Q: The target is 3-hydroxylacyl-ACP dehydratase from Comamonadaceae, and the binder is a 65-residue minibinder.
Target sequence: MCLLDGVVQAAPEAITCRAASHRLPDHPMRQAGRLGAACGVEYAAQAMALHGAMLAEQRQAPQARMGFLISLRGVKLHVARLDDIAADLTVHASCEADNGDHCVYGFRLSAEGRLLVEGRATVMLDVPVPAPT
Starting binder, the first reference: LFKSASEYGDEYFKFMRKLMKKLQKAEEEHGVNVAEVLDELEFSFDPEDVFRQAERIIERKIRAR

Modelled complex:
Amino acid sequence: MCLLDGVVQAAPEAITCRAASHRLPDHPMRQAGRLGAACGVEYAAQAMALHGAMLAEQRQAPQARMGFLISLRGVKLHVARLDDIAADLTVHASCEADNGDHCVYGFRLSAEGRLLVEGRATVMLDVPVPAPT
Amino acid sequence: LFKSASEYGDEYFKFMRKLMKKLQKAEEEHGVNVAEVLDELEFSFDPEDVFRQAERIIERKIRAR
């Protein structure tokens, strides 16, 4: 399930995505009519996955690669919920450290310049995708 | 635990959906600080372990209030 609507900007060190799915009444992560701000972590994870896929393509990796979320640090939720935000979300993820098999991303979600969610995520990279069956 | 792409993305999303709903419920019902729970989790390849961690952390924070 893809929560992002598009890539605004992508570079070797960072990616910025846009999303409008937070306003969908049938959003799969809604509970009791709300989309809690912690769901911003999933938006960030999908942006990091897109960034990792872009880097793998640029390095001409022979097969699709996946990242796994390992830990979160410094998570701050500046709002309680996302579903009542009228503007599109801007999802930014910046690779702050890369040791070959782990990457630390700083991430931020914002809307019209207002910071909503931030944190850092450690992601394990380079996990082969099993063959389709 | 897998992310993005095909079948693996679907399983990861189901896991994250369940986790986020559990966190939202803890916040609404008990005032648990969800950001603190997220900072304490160690995500592994075993989603049941992650859910058990979340339950223990939430319970501890409820008791400490």
């Amino acid at each position: 399930m893809c929560l992002l609507d598009g890539v605004v900007q992508a570079a070797p060190e960072a990616i910025t995505c846009r999303a409008a799915s937070h306003r969908l009444p049938d959003h799969p992560m809604r509970q009791a009519g709300r989309l809690g701000a912690a769901c911003g972590v999933e938006y960030a994870a999908q942006a990091m996955a897109l960034h990792g896929a872009m880097l793998a393509e640029q390095r001409q990796a022979p097969q699709a690669r996946m990242g796994f979320l390992i830990s979160l640090r410094g998570v701050k939720l500046h709002v309680a919920r996302l579903d009542d935000i009228a503007a599109d979300l801007t999802v930014h993820a910046s690779c702050e450290a890369d040791n070959g098999d782990h990457c630390v991303y700083g991430f931020r979600l914002s809307a019209e310049g207002r910071l909503l969610v931030e944190g850092r995520a450690t992601v394990m990279l380079d996990v082969p995708v099993p063959a389709p069956t | 635990l897998f992310k993005s792409a095909s079948e693996y993305g679907d399983e990861y999303f189901k896991f994250m959906r369940k986790l986020m709903k559990k966190l939202q419920k803890a916040e609404e019902e008990h005032g648990v600080n969800v950001a603190e729970v997220l900072d304490e989790l160690e995500f592994s390849f075993d989603p049941e372990d992650v859910f058990r961690q979340a339950e223990r952390i939430i319970e501890r924070k409820i008791r400490a209030r």
Every structure and outcome discussed here is computed by a prediction model; none has been measured in an experiment.
Were the binder to carry F2R and M16L, how would it fare against the target relative to the reference? F2 is in the N-terminal loop, M16 in helix 1.

A: Likely worse than the reference, which stays as it was. F2 rests on the target's M66, and R2 finds no lasting partner. M16 sits against the target's E42; L16 only grazes E42 and its neighbors V41, A45 and L69. The whole binder also shifts, and F13 loses M1, P28 and M29. One likely reason is that arginine's charge gains nothing beside a greasy methionine, but the two swaps can't be separated.

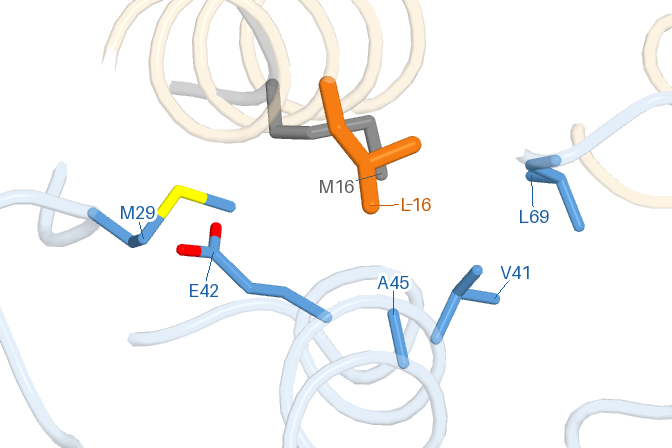
M16L up close, with the old side chain in gray, the new one in orange and the target's M29, V41, E42, A45 and L69 in blue. Throughout, dashed lines are the polar contacts of just the one model drawn; the description keeps to bonds found in a majority of the models.

Q: Weaker or stronger: the binder with K25L and E28R? Both positions are toward the end of helix 1.

A: Neither, by prediction; the reference is kept. K25 merely brushes the target's Q31, and so does L25. E28 forms a salt bridge with the target's R34. R28 gives that up, as its charge now matches R34's, and lies on A32 instead. Nearby, Q24's side chain trades the backbone of Q31 for that of M29. The lost salt bridge seems to cost little here, though K25L could be masking an effect.

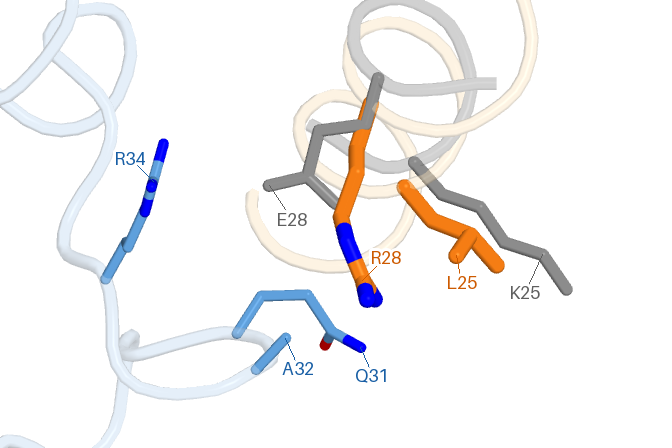
E28R and K25L up close, with the target's Q31, A32 and R34.

Q: Is the pair K3M and F45T likely to strengthen binding? K3 is in the N-terminal loop, F45 in the loop after helix 2.

A: Yes, likely, and this mutant becomes the reference. K3 has no stable contact, whereas M3 settles against the target's G67, L69 and V123, and its backbone hydrogen-bonds with that of G67. F45 touches F68 and M124; the smaller T45 keeps only F68. Elsewhere, Y12 gains a hydrogen bond to E42. A plausible reason is that methionine suits this largely greasy patch better than a charged lysine, but the share owed to F45T is unknown.

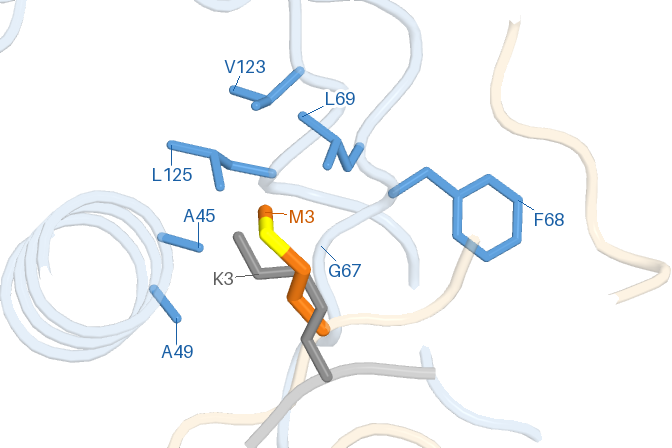
K3M up close, with the target's A45, A49, G67, F68, L69, V123 and L125.

Q: Say whether L1Q with R17V hurts or helps the binder's binding to the target. L1 is the first residue of the loop, and R17 is in the middle of helix 1.

A: Helps, according to the prediction, so both swaps are carried forward. L1 pairs backbone to backbone with the target's L69, and Q1 loses that. R17 lies on P28 and M29, with its side chain hydrogen-bonded to the backbone of P28. V17 drops the hydrogen bond but keeps both neighbors. K21's side chain now bonds to the P28 backbone instead, while M3 lets go of G67 and L69. Valine probably suits the greasy surface of P28 and M29, though the pair was only tried together.

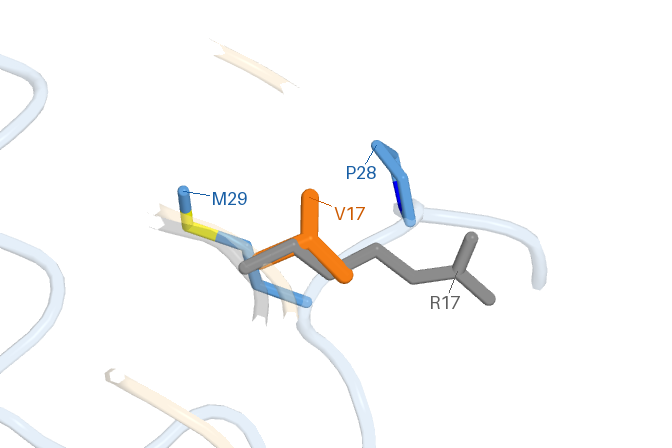
R17V up close, with the target's P28 and M29.

Q: Would M3N plus F13L be considered an affinity-maturing change? M3 is in the loop, F13 in helix 1.

A: No, it is predicted to erode affinity, and the reference stands. In this reference M3 only skims the target's P130, and N3 has no stable contact at all. F13 reaches M1, L3, P28, M29 and E42; L13 keeps just M1 and E42. Leucine is smaller than phenylalanine and lacks its flat ring, which probably explains the shorter reach. How much M3N adds to the loss is unclear.

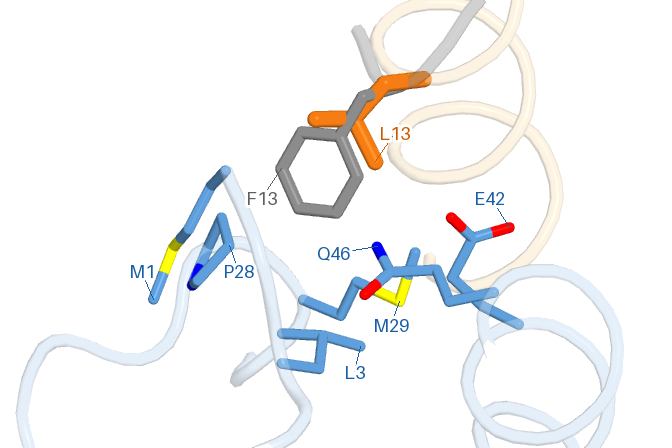
F13L up close, with the target's M1, L3, P28, M29, E42 and Q46.

Q: Were the binder to carry F2V and K21W, how would it fare relative to the reference? F2 is in the loop, K21 in helix 1.

A: Likely on par, so nothing is carried forward. F2 now lies on the target's P130, and V2 moves to A64. K21 touches M29 and Q31, with its side chain bonded to the backbone of P28 and its own backbone bonded to Q31. W21 still touches M29 and Q31, but its side chain bonds to the backbones of M29 and R30. One set of contacts appears to replace another of similar worth.

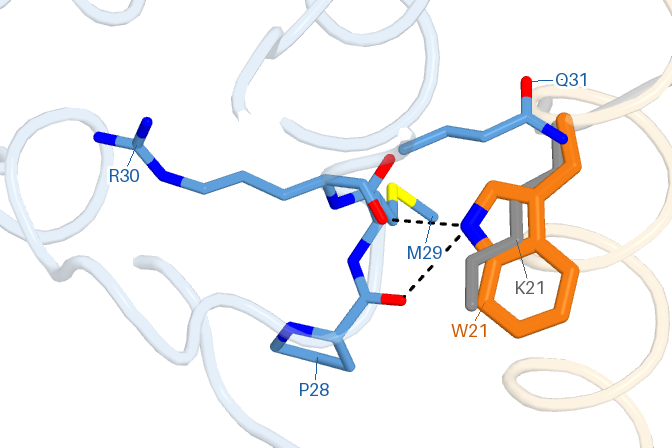
K21W up close, with the target's P28, M29, R30 and Q31.

Q: Weaker or stronger: the binder with Y12N and A35V? Y12 is in helix 1, A35 in helix 2.

A: Weaker, by prediction; the reference is unchanged. Y12 lightly touches the target's E42 and L69, and N12 touches neither for long. V35 keeps A35's two neighbors, V75 and L77. Around it, though, L38 loses V75, and D39 loses its contact with R73 and its bond to the G74 backbone. Valine's extra bulk may push this tight stretch of helix 2 out of place, but Y12N could share the blame.

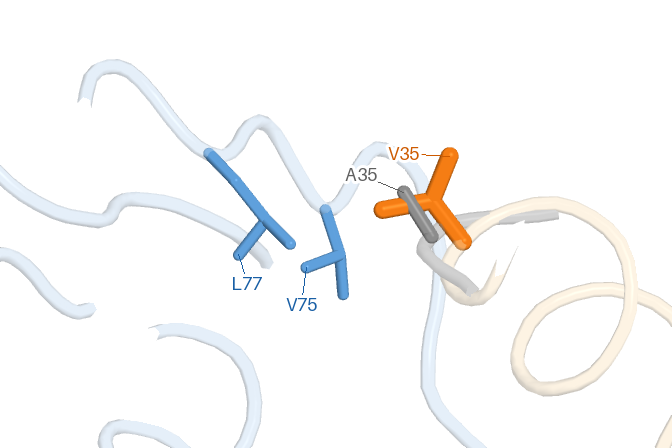
A35V up close, with the target's V75 and L77.

Q: Is F2V with F13R likely to strengthen binding? This puts a small greasy residue in the loop and a charged one in helix 1.

A: No, it probably weakens it, and the reference remains. V2 leaves P130 for the target's L50. F13's broad contact with M1, L3, P28, M29 and E42 shrinks to M1 alone with R13. A long, charged side chain is likely a poor stand-in for an aromatic ring among mostly greasy neighbors. The swaps came together, so this remains an inference.

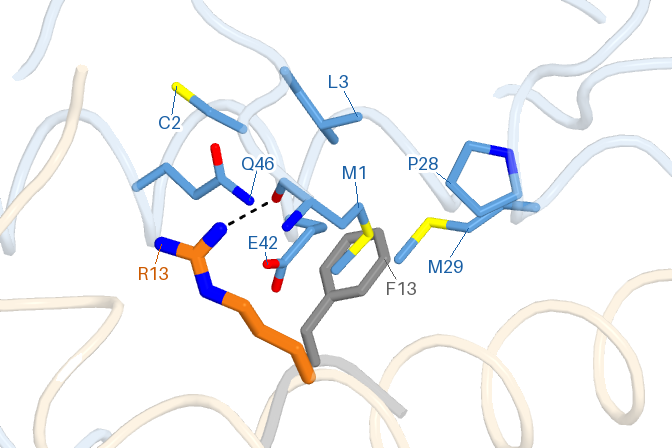
F13R up close, with the target's M1, C2, L3, P28, M29, E42 and Q46.

Q: Say whether F13N with D39Y hurts or helps. F13 is in helix 1, D39 in helix 2.

A: Hurts, and by a large margin in the prediction; the reference holds. N13, small and polar, keeps only M1 of F13's five target neighbors. D39's side chain hydrogen-bonds to the backbones of G74 and V75, and Y39 loses both bonds, retaining its own backbone's bond to R73. Both sites lose contacts, which fits a large drop, but the two effects can't be weighed apart.

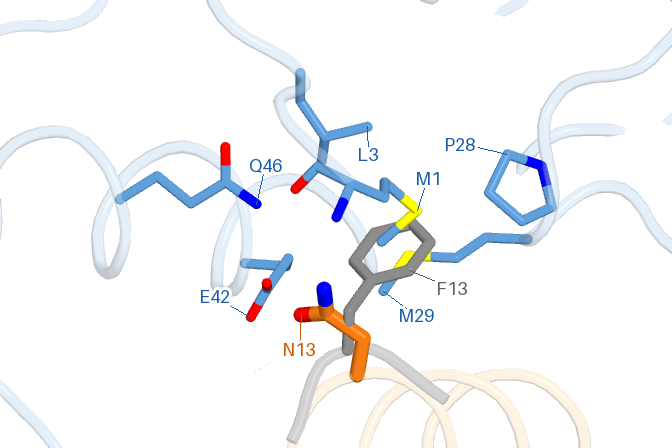
F13N up close, with the target's M1, L3, P28, M29, E42 and Q46.

Q: Would E28M plus L41Y be considered an affinity-maturing change? E28 is near the end of helix 1, L41 in the loop after helix 2.

A: No, affinity is predicted to fall sharply, and the reference stays. M28 gives up the salt bridge with the target's R34 and lies on A32. L41 grazes I70 and S71; Y41 grazes S71 and R73. K21 loses its bonds to P28 and Q31, while Q24 shifts toward M29. These contact changes look too modest to explain so large a drop.

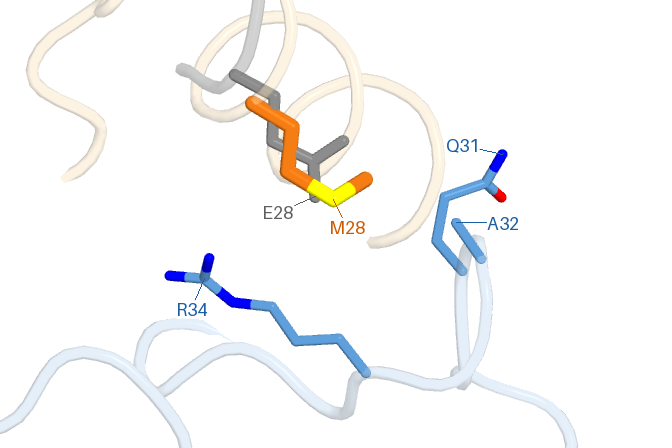
E28M up close, with the target's Q31, A32 and R34.

Q: Were the binder to carry L23K alone, how would it fare relative to the reference? L23 is in helix 1.

A: Likely far worse, so the reference is kept. L23 scarcely meets the target, brushing only A38, and with K23 the model can't place the binder reliably, so there are no new contacts to interpret. L23 may matter mostly inside the binder, helping its helices hold together, where a lysine's charge would be unwelcome. As a lone swap, the predicted loss is its own.

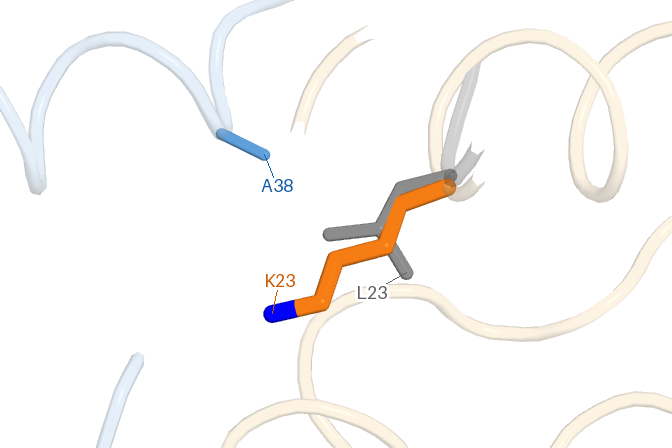
L23K up close, with the target's A38.

Q: Weaker or stronger: the binder with D10S and A35T? D10 is in helix 1, A35 in helix 2.

A: Weaker, the prediction says, and the reference stands. Neither D10 nor S10 has a stable target contact. T35 still touches V75 and L77, as A35 does, yet L38 loses V75, and D39 loses R73 and its bond to the V75 backbone. Threonine, like valine, is bulkier than alanine, which may again disturb the neighbors, though D10S can't be ruled out.

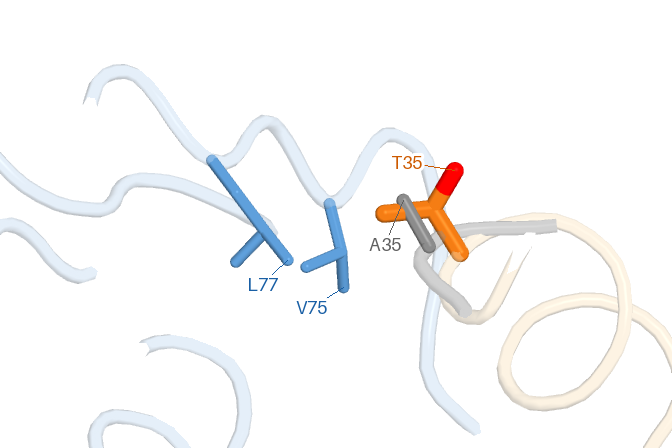
A35T up close, with the target's V75 and L77.

Q: Is M16L together with E28F likely to strengthen binding? Both are in helix 1.

A: No, it probably weakens it greatly; the reference is unchanged. L16 stays on the target's E42. F28 loses the salt bridge with R34 but still lies against that residue. Q24's side chain swaps the Q31 backbone for M29's, K21's backbone lets go of Q31, and L38 loses V75. The contacts don't account for the size of the drop, nor show which swap drives it.

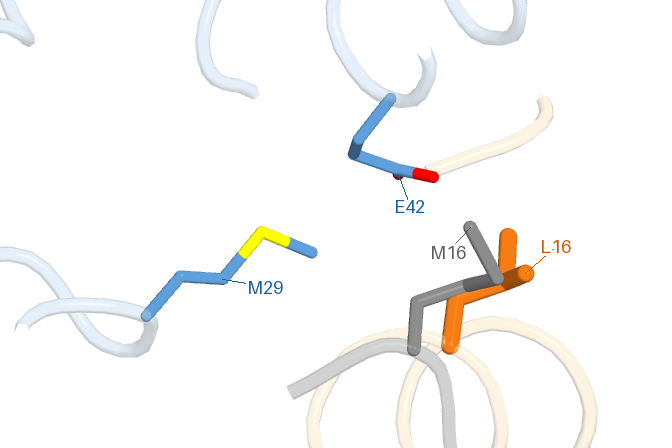
M16L up close, with the target's M29 and E42.

Q: Say whether M16F with K25R hurts or helps. Both are in helix 1.

A: Hurts, by prediction, and the reference remains. F16 actually touches more of the target than M16, adding M29 and V41 to E42. R25 gains a hydrogen bond to Q31, which K25 only brushes. More contacts with a worse outcome means the contact list doesn't explain this one.

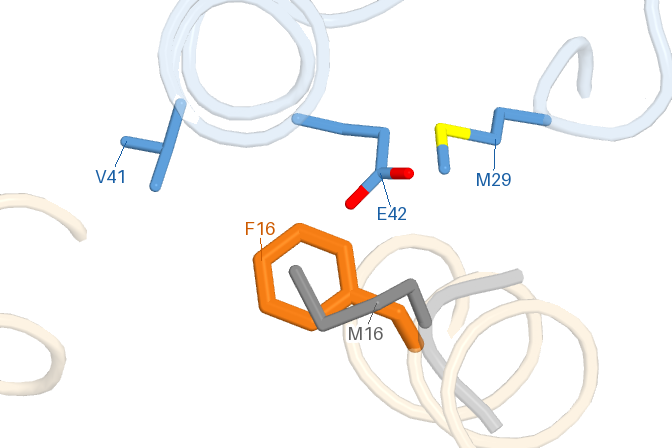
M16F up close, with the target's M29, V41 and E42.

Q: Would E28A on its own be considered an affinity-maturing change? E28 is near the end of helix 1.

A: Yes, it is predicted to mature affinity, and the mutant becomes the reference. A28 loses the salt bridge with the target's R34 and touches nothing steadily. Q24 now lies on Q31 and G36, with its side chain bonded to the backbone of M29, while K21 lets go of Q31. The salt bridge probably earned little, since holding charges together means stripping them of water. This swap stood alone, so the gain is its own.

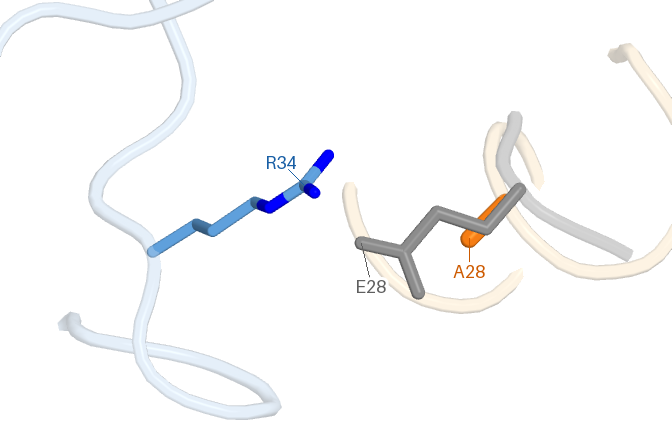
E28A up close, with the target's R34.

Q: Were the binder to carry F2L and A35W, how would it fare relative to the reference? F2 is in the loop, A35 in helix 2.

A: Likely far worse, so the reference stays. F2 now rests on the target's V129, and L2 has no stable contact. W35 keeps V75 but loses L77, while L38 loses V75, D39 loses R73 and F13 loses M29. Tryptophan is probably too large for the space alanine fills, though F2L may add to the damage.

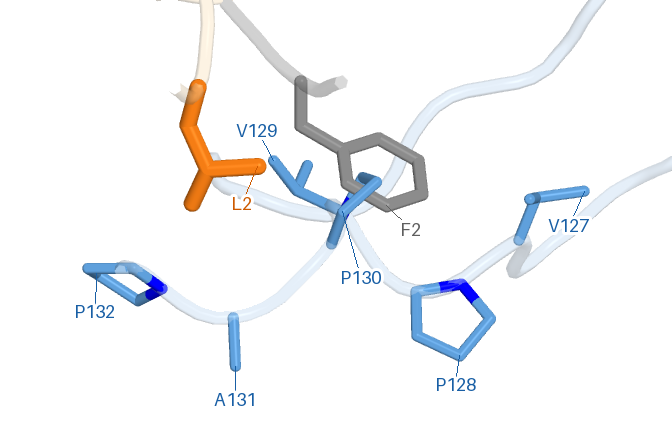
F2L up close, with the target's V127, P128, V129, P130, A131 and P132.

Q: Weaker or stronger: the binder with D39N alone? D39 is in helix 2.

A: Neither, by prediction, and the reference is kept. N39 retains the side-chain bonds to the backbones of G74 and V75 and its own backbone's bond to R73. It loses the contact with R73's side, and L38 loses V75. Asparagine is nearly the same size as aspartate and still polar, so the negative charge itself seems to matter little.

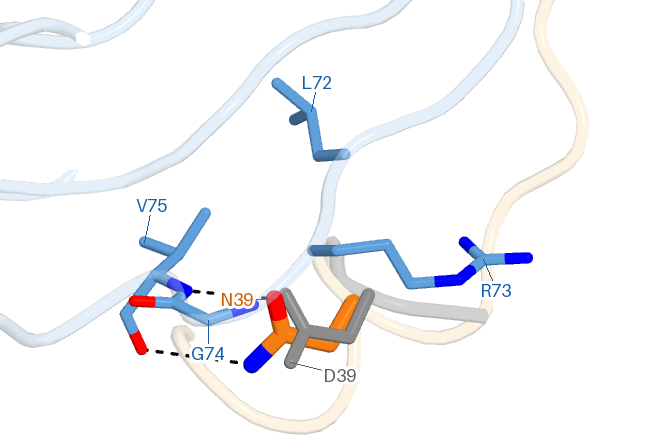
D39N up close, with the target's L72, R73, G74 and V75.

Q: Is A5D with V34R likely to strengthen binding? A5 is at the start of helix 1, V34 in helix 2.

A: No, it probably weakens it; the reference holds. A5 rests on the target's M66, while D5 turns to Q63. V34 just grazes A38 and L77; R34 of the binder touches both firmly and bonds to the backbone of A80. Meanwhile Q24 loses M29, Q31 and G36. The gains at position 34 evidently don't make up for the losses, and the swaps can't be separated.

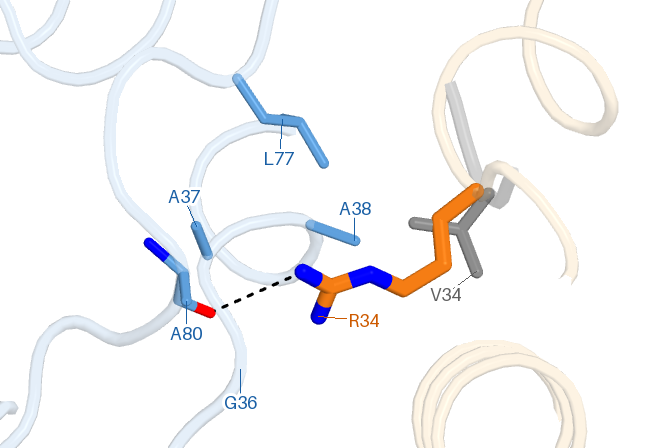
V34R up close, with the target's G36, A37, A38, L77 and A80.

Q: Say whether Y8E with Q24R hurts or helps. Both are in helix 1.

A: Hurts, the prediction says, and the reference stands. E8 still touches the target's M66, as Y8 does. Q24 bonds through its side chain to the backbones of M29 and G36; R24 loses those bonds and ends up against the target's R34. Two positive charges side by side likely repel, though Y8E may contribute too.

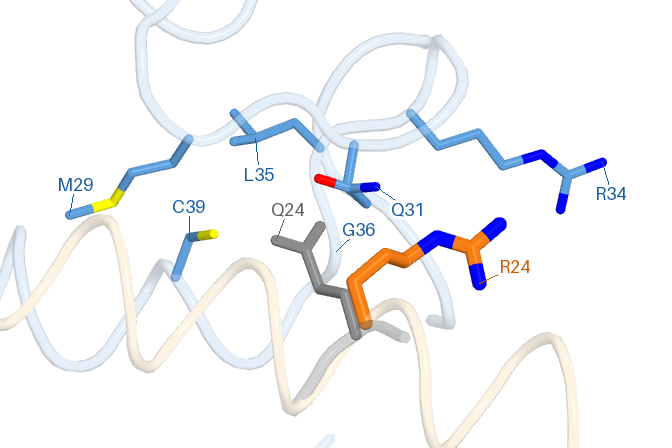
Q24R up close, with the target's M29, Q31, R34, L35, G36 and C39.

Q: Which design is the overall best, then?

A: The one carrying K3M, F45T, L1Q, R17V and E28A, predicted to be far better than the start.
Best design: QFMSASEYGDEYFKFMVKLMKKLQKAEAEHGVNVAEVLDELEFSTDPEDVFRQAERIIERKIRAR

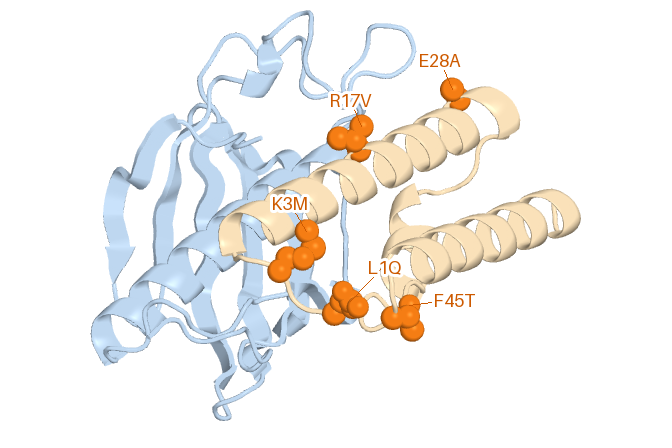
The whole final complex, with the target in pale blue, the binder in pale orange and the side chains that differ from the start as orange spheres.

Q: What does this target want from a binder?

A: The predictions favor a greasy helix 1 face with an aromatic at its center. F13 spans M1, L3, P28, M29 and E42, and leucine, arginine and asparagine there all came with losses, though always beside another swap. V17 and M20 extend that face over P28, M29 and the A38 to V41 stretch. M16 is best left alone, since leucine and phenylalanine both appeared in weaker mutants. L23 should stay greasy even though it hardly meets the target.

At the end of helix 1, Q24 should stay neutral and polar to reach the backbones of M29 and G36; an arginine there faces the target's own R34. Position 28 does best small: alanine alone helps, while methionine and phenylalanine appear in much weaker pairs.

On helix 2, position 35 wants alanine's small size against V75 and L77, as valine, threonine and tryptophan all came with losses. Position 39 needs a compact polar side chain for the backbones of G74 and V75, and aspartate and asparagine serve about equally. Next to them, L38 covers L72 and V75, and F43 covers L69, I70 and L72; neither was varied.

The N-terminal loop is less clear-cut. Methionine at position 3 arrived with a gain, and F2 tolerates valine in one pair but not in another. Above all, the predictions advise against putting charge or extra bulk where a snug, greasy fit already exists, and against counting contacts or salt bridges as gains in themselves.